# Design review: a nanobody against a dinitrogenase cofactor biosynthesis domain

## The starting interface

The starting design was a nanobody (VHH) modelled against a dinitrogenase iron-molybdenum cofactor biosynthesis domain-containing protein. Every structure and binding effect described here was predicted by computation, not measured.

Target sequence: MRIAVASSDGKNVDLHFGKARSICIFDFDEEGNNKSFIEKRKVEFEPGQKHQWMKTLDVIQDCDIMICVQTGFKSKFGIEEAGIKLVEDEGPIDDVLNRYIEHYKFMKSPL

Starting design: QWQLVESGGGLVQAGGSLRLSCTASGFLVRRIDIGWYRQTAGNEREWVAFIKKDGTIDYADSVEGRFTISRDNAKNTVYLQMNSLKPEDTAVYYCAAFVTIPGYQVVELYWGQGTPVTVSS

Predicted structure:
């Protein structure tokens, strides 16, 4: 499971999807137990263009989950069409990842 | 549990009007971002209009000035008033909502079943 987070400083989720110039990538095993930091990705954008969110989406095409502080309505649809789960959250990356992993484990639990 | 139901589609002459409705169950339209999409045969879904929970509204260029999105919180319903209809507006119209799950901050997408609109020349 690959999780992308929009972070300016590698410590906090603090960027909007369409304005994120930096994305941190984490891998988790299928159980959600073992975290690995993979890399930090830069997002290049076209000056003066209104399609910056598409550039962010291009950078995360291999990811299962995207976490950022906010998204626009059209970018939410684009993320969904890419098969990427969207989380709108903020704060320390470890806290944000733990909140999502708790949700993931809850949804995976057999009943 | 969470459901969107569209209604109001039908056959109409070019230049005519229709009002589509999207009624929500299980969540409040005042608390979500909700929009209209349409799909013609053999094509991908095309965005038409949205209304955000804060009241922000936007339209696709192809419908701006002809279509009006609105929200009735008492009826838990979002409307799309379609005026000056053209044959190219012929499509199945879908209501879609993005809902943030409290506590986990996960954004979920919900679609309605679609309502067909045919604009004859």
């Amino acid at each position: 499971m690959r999780i992308a987070v929009a972070s300016s400083d590698g410590k906090n989720v603090d960027l909007h999807f369409g304005k994120a110039r930096s994305i941190c990538i984490f891998d988790f095993d299928e159980e959600g137990n073992n975290k690995s930091f993979i890399e930090k990705r830069k997002v290049e954008f076209e000056p003066g263009q209104k399609h910056q969110w598409m550039k962010t989406l291009d950078v995360i095409q291999d990811c299962d989950i995207m976490i950022c502080v906010q998204t626009g309505f059209k970018s939410k649809f684009g993320i969904e069409e890419a098969g990427i789960k969207l989380v709108e959250d903020e704060g320390p990356i470890d806290d944000v990842l733990n909140r999502y992993i708790e949700h993931y484990k809850f949804m995976k639990s057999p009943l | 549990q969470w459901q969107l139901v569209e209604s109001g589609g039908g056959l109409v002459q070019a230049g005519g009007s229709l009002r589509l409705s999207c009624t929500a169950s299980g969540f409040l339209v005042r608390r979500i971002d909700i929009g209209w999409y349409r799909q013609t045969a053999g094509n991908e879904r095309e965005w038409v209009a949205f209304i955000k929970k804060d009241g922000t509204i936007d339209y696709a260029d192809s419908v701006e000035g002809r279509f009006t999105i609105s929200r009735d919180n008492a009826k838990n319903t979002v409307y799309l008033q379609m005026n000056s209809l053209k044959p190219e507006d012929t499509a199945v119209y879908y209501c879609a909502a993005f809902v943030t799950i409290p506590g986990y901050q996960v954004v979920e997408l919900y679609w309605g079943q679609g309502t067909p609109v045919t604009v004859s020349s």

Residues are numbered sequentially along each chain, with no antibody scheme applied.

The nanobody sat across a target helix and a neighbouring strand. Binder residues Tyr37, Trp47, Phe50, Phe98 and Trp111 formed an aromatic surface against the helix's Phe73, Lys74 and Phe77, while binder Asp33 made a salt bridge with target Lys76. CDR3 ran along the strand, its Gln105 and Val107 forming backbone hydrogen bonds with target Glu88 and Leu86, respectively. Binder Tyr104 and Val106 reached a second helix around target His103.

Each trial was built on, and compared with, the best design so far, called the template.

## The target's strand and flanking helices

Trial 1 changed binder glutamine 105 to leucine and was inferior by the score. Besides its backbone bond, Gln105 had rested against target Asp89. Leucine may suit that acidic neighbourhood poorly, but the variant had no reliable bound model in which to check this.

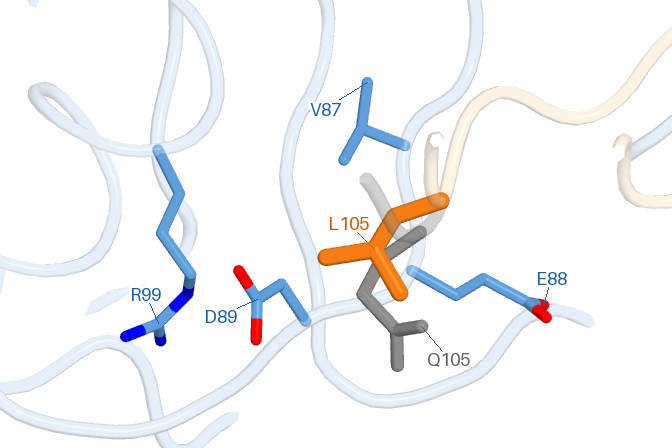
Glutamine 105 to leucine near target Glu88 and Asp89, with the old side chain gray, the new one orange and target residues blue. Dashes in these pictures mark polar contacts in a single prediction; the text goes by what most predictions agree on, which may be fewer bonds.

Trial 2 combined tyrosine 104 to tryptophan with leucine 109 to phenylalanine, for a predicted loss. Tyr104 had leaned on target Glu102 and His103, and Leu109 on target Glu80. Both replacements added bulk that may not have fitted, but the pose was uncertain and neither could be blamed alone.

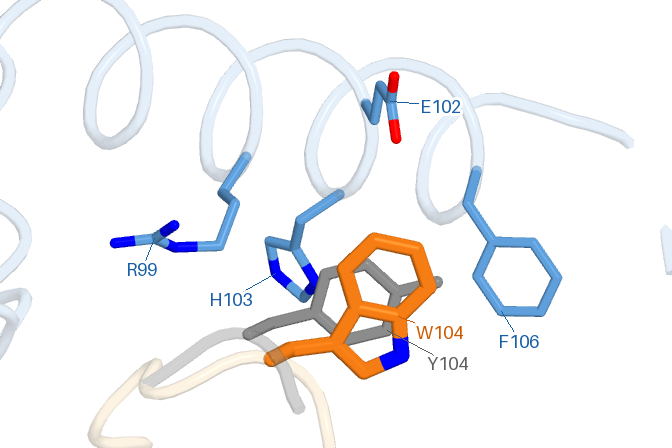
Tyrosine 104 to tryptophan beside target Arg99, Glu102, His103 and Phe106.

Tyrosine 104 to arginine, in trial 3, was also inferior. Arginine could in principle have paired with target Glu102, which the tyrosine had touched, but no dependable complex emerged. A nearby opposite charge was evidently not enough.

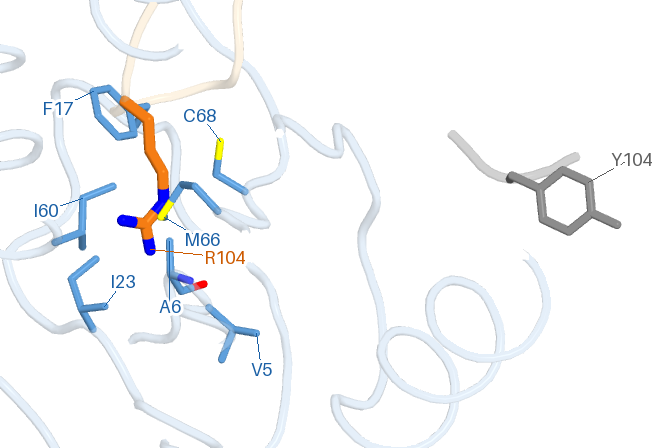
Tyrosine 104 to arginine, overlaid on the template's pose, with target residues including Phe17, Ile23 and Met66.

In trial 4, glycine 35 to asparagine brought a predicted loss. This CDR1 glycine had only grazed target Phe73. The variant's placement was unresolved, though a polar amide beside that ring might have shed water without finding a hydrogen-bond partner.

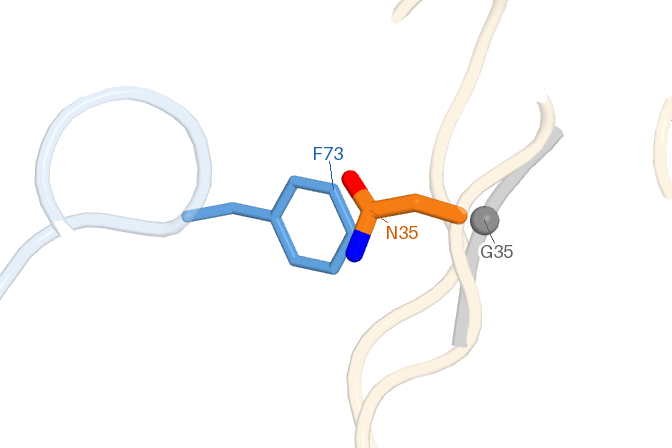
Glycine 35 to asparagine, overlaid on the template's pose, near target Phe73.

Trial 5, glutamate 108 to aspartate, was inferior by the score. Glu108 had formed a salt bridge with target Lys85. Aspartate keeps the charge but is one carbon shorter, so reach may have mattered, although the new model was too uncertain to show it.

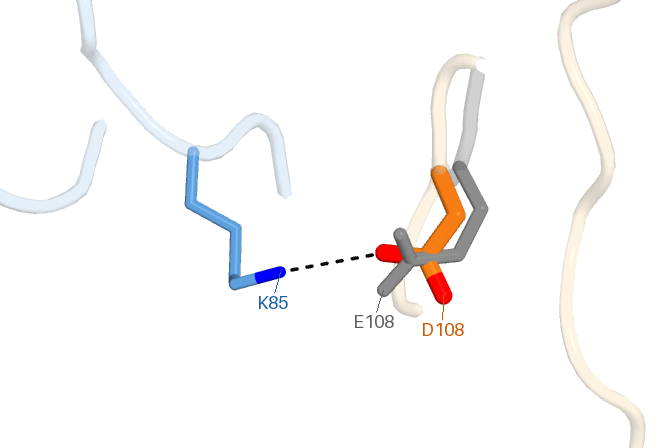
Glutamate 108 to aspartate beside target Lys85.

Trial 6 changed glutamine 105 to glycine and gave a predicted gain. The backbone hydrogen bond to target Glu88 survived, while the contact with Asp89 disappeared. The pairing therefore needed no side chain here, though the contacts did not explain the improvement. Gly105 entered the template.

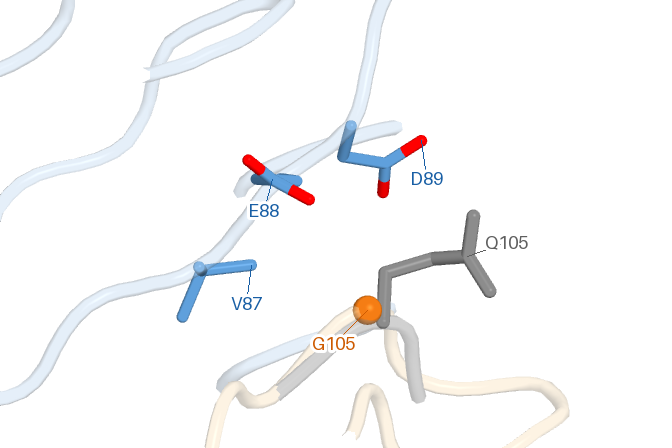
Glutamine 105 to glycine beside target Val87, Glu88 and Asp89.

## Around the target's Phe73 and Phe77

Trial 7 paired phenylalanine 98 to tyrosine with leucine 109 to asparagine and was far inferior. Phe98 had nestled among target Phe73, Lys76 and Phe77, with Leu109 against Glu80. Both mutations brought polar groups toward a largely hydrophobic patch, a plausible cost, but they were not tested separately and yielded no trustworthy pose.

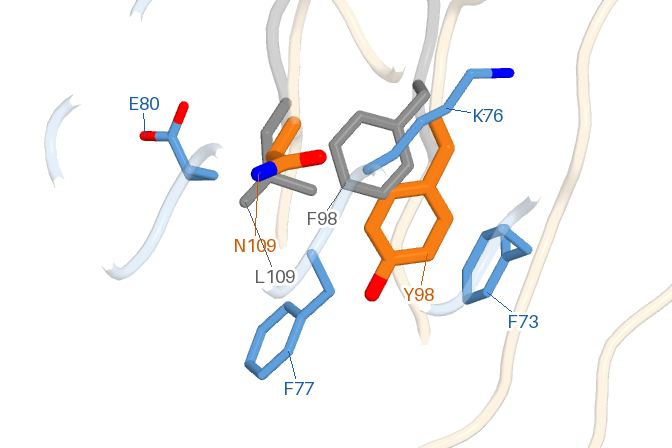
Phenylalanine 98 to tyrosine and leucine 109 to asparagine, overlaid on the template's pose, with target Phe73, Lys76, Phe77 and Glu80.

Aspartate 33 to arginine and valine 106 to lysine produced a large predicted loss in trial 8. Asp33 had touched target Phe73 and paired with Lys76, while Val106 had lain against target Lys85, Tyr100 and His103. Each mutation put a positive charge at a position facing a lysine. Repulsion is a reasonable inference, although the binder could not be placed with confidence.

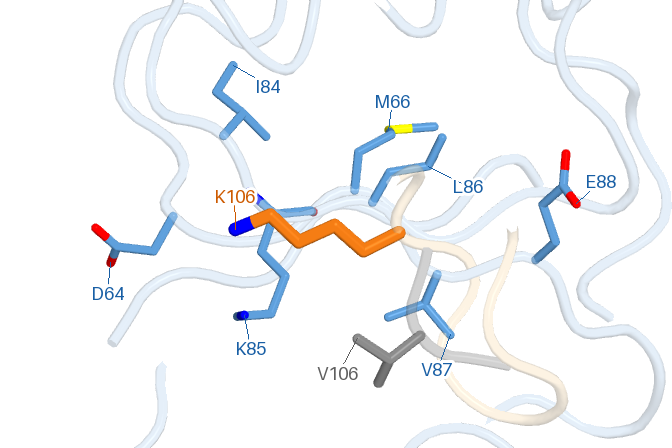
Valine 106 to lysine, overlaid on the template's pose, with target residues including Lys85, Leu86 and Val87.

Trial 9, glycine 35 to methionine with phenylalanine 50 to methionine, was about level by the score. Met35 reached target Phe73 and Phe77, and Met50 kept its predecessor's contact with Phe73. However, the Asp33 salt bridge vanished, as did the contacts of Tyr37 with target Phe73 and Trp47 with target Lys74. The new packing appeared to be offset by these losses, and the template was unchanged.

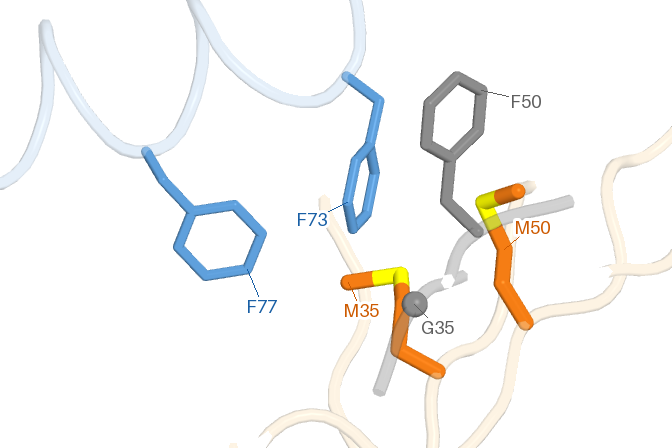
Phenylalanine 50 to methionine and glycine 35 to methionine beside target Phe73 and Phe77.

Trial 10, glycine 35 to glutamate with phenylalanine 50 to histidine, was far inferior. No reliable pose was found. Both positions had faced target Phe73, and comparison with the methionines suggested that this ring tolerated nonpolar neighbours better than charged or polar ones.

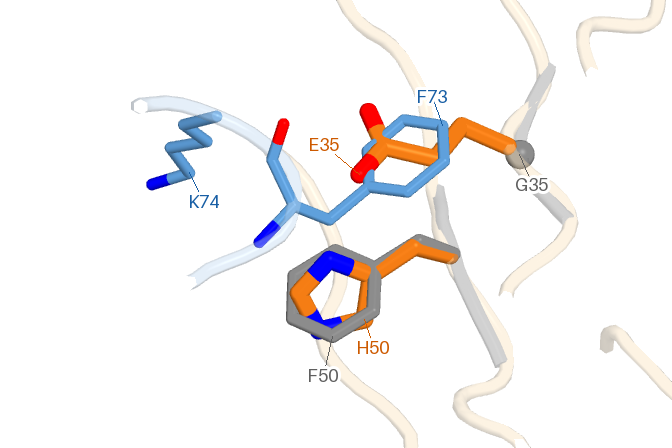
Phenylalanine 50 to histidine and glycine 35 to glutamate, overlaid on the template's pose, near target Phe73 and Lys74.

## Across the binder's CDR loops

Trial 11 combined lysine 52 to glutamate with tyrosine 104 to isoleucine and was superior by the score. Lys52, in CDR2, had made no lasting contact, whereas Glu52 lay against target Phe73 and hydrogen-bonded to its backbone. An acid may also have suited a helix bearing Lys74 and Lys76. Ile104 kept the contact with target His103 but not Glu102.

Elsewhere, binder Thr100 gained a hydrogen bond to target Glu88, Val106 lost touch with target Lys85 and His103, and binder Lys53 came close to the like-charged target Lys76. Neither mutation could be credited alone, and both were carried forward.

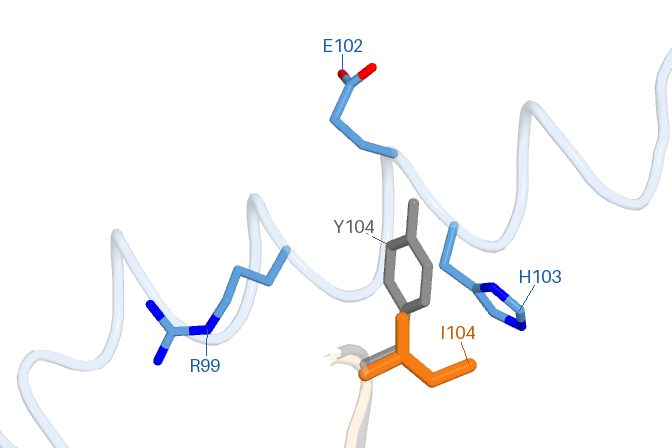
Tyrosine 104 to isoleucine beside target Arg99, Glu102 and His103.

Arginine 30 to serine, in trial 12, left the score essentially unchanged. Neither residue engaged the target consistently, which fitted a CDR1 position outside the interface. The template kept Arg30.

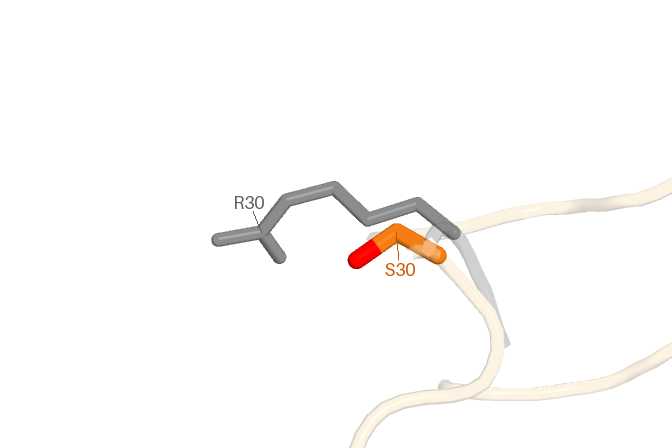
Arginine 30 to serine, with no target residue near enough to be drawn.

Trial 13 changed glutamate 52 to methionine and valine 107 to lysine, at a large predicted loss. Glu52 had bonded to the backbone of target Phe73, a role methionine's side chain is poorly equipped for. Val107, besides its backbone pairing, had sat among target Lys76, Leu86 and Glu88, where a long, charged lysine might have disturbed the fit. With no credible pose, both explanations remained open.

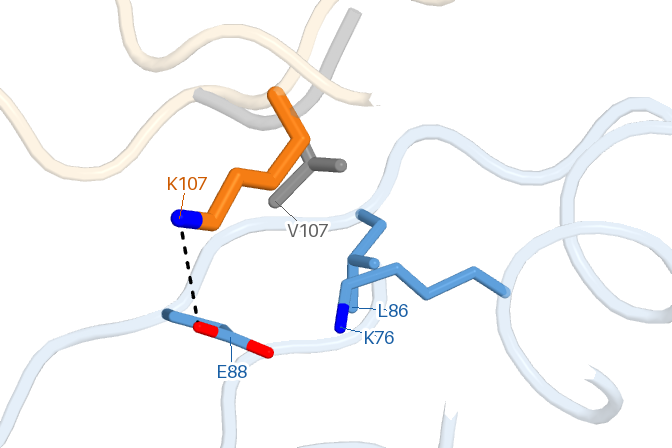
Valine 107 to lysine beside target Lys76, Leu86 and Glu88.

## The base of CDR3

In trial 14, isoleucine 34 to leucine with phenylalanine 98 to arginine was far inferior. Ile34 had only brushed target Phe73, whereas Phe98 had met Phe73, Lys76 and Phe77. A positive charge between two rings and a lysine seemed the likelier problem, but the complex was poorly defined and Leu34 could have contributed.

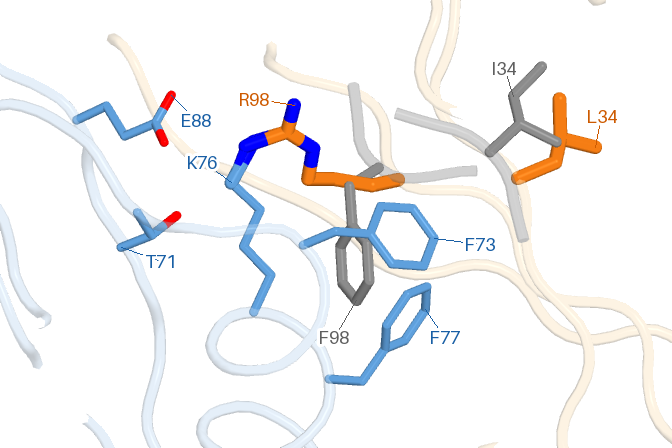
Phenylalanine 98 to arginine and isoleucine 34 to leucine near target Phe73, Lys76 and Phe77.

Phenylalanine 98 to aspartate and leucine 109 to arginine gave a large predicted loss in trial 15. Asp98 still touched target Lys76 but lost Phe73 and Phe77, and binder Val107 lost its contact with Lys76. Arg109 kept the template leucine's contacts with target Phe77 and Glu80 and added a salt bridge to Glu80. That bridge apparently could not make up for the missing hydrophobic packing.

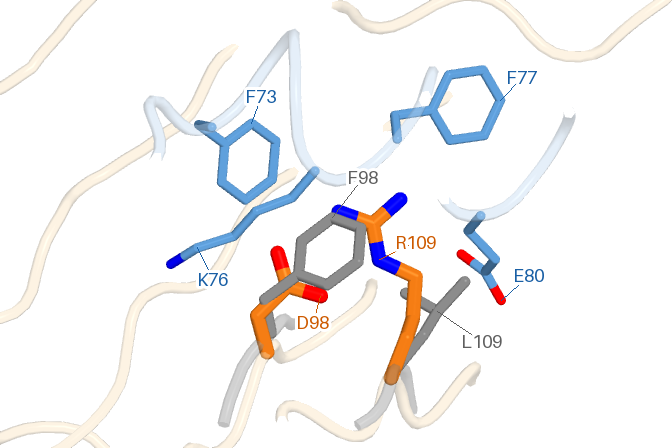
Leucine 109 to arginine and phenylalanine 98 to aspartate beside target Phe73, Lys76, Phe77 and Glu80.

Trial 16 combined phenylalanine 98 to proline with glycine 105 to glutamine and was superior by the score. Pro98 retained the contacts with target Phe73, Lys76 and Phe77, suggesting that a compact nonpolar ring could serve in place of an aromatic one. The restored Gln105 kept the backbone pairing with target Glu88, added a hydrogen bond to that residue's backbone and touched Asp89 again.

Binder Ala96 now reached target Phe77, Val106 regained target Lys85, and Lys53 was no longer close to target Lys76. The Asp33 salt bridge and the Glu52 hydrogen bond were lost. Because glycine had earlier beaten glutamine, the preference at 105 may have depended on context, or proline may have outweighed a cost there. Both mutations were kept.

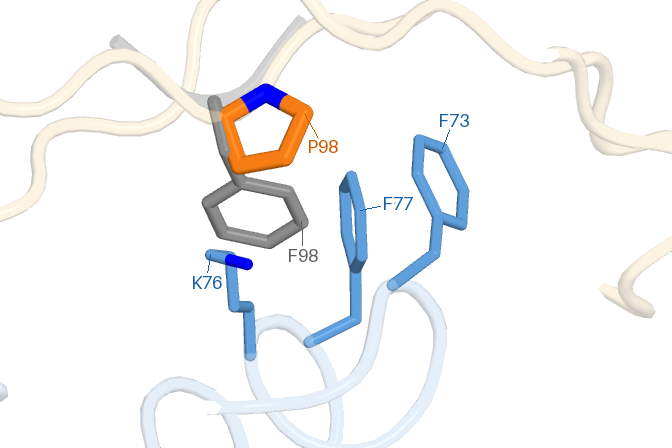
Phenylalanine 98 to proline beside target Phe73, Lys76 and Phe77.

## The whole interface

The best design came from trial 16. It was far superior to the start by the score, and its interface was confidently predicted. Its net mutations were lysine 52 to glutamate, phenylalanine 98 to proline and tyrosine 104 to isoleucine.

Final design: QWQLVESGGGLVQAGGSLRLSCTASGFLVRRIDIGWYRQTAGNEREWVAFIEKDGTIDYADSVEGRFTISRDNAKNTVYLQMNSLKPEDTAVYYCAAPVTIPGIQVVELYWGQGTPVTVSS

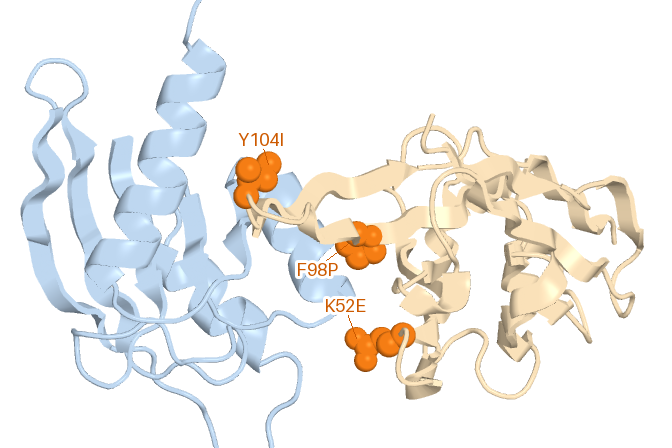
The final complex, with the target pale blue, the binder pale orange and side chains that differ from the start as orange spheres.

The predictions favored a largely nonpolar cover over target Phe73 and Phe77, supplied by binder Tyr37, Phe50, Ala96, Pro98, Leu109 and Trp111. They also favored CDR3 backbone pairing with target Glu88 and Leu86, through glutamine or glycine at 105 and valine at 107. Glu52 and Ile104 were favored as a pair. Salt bridges seemed less essential, since neither starting bridge appeared in the final interface.

The predictions disfavored leucine at binder position 105, arginine at 104, asparagine at 35 and aspartate at 108, each tested alone. Combined mutations suggested also avoiding positive charges at 33, 106 and 107, which faced target lysines, and above all polar or charged side chains at 35, 50 and 98, next to the target's phenylalanines.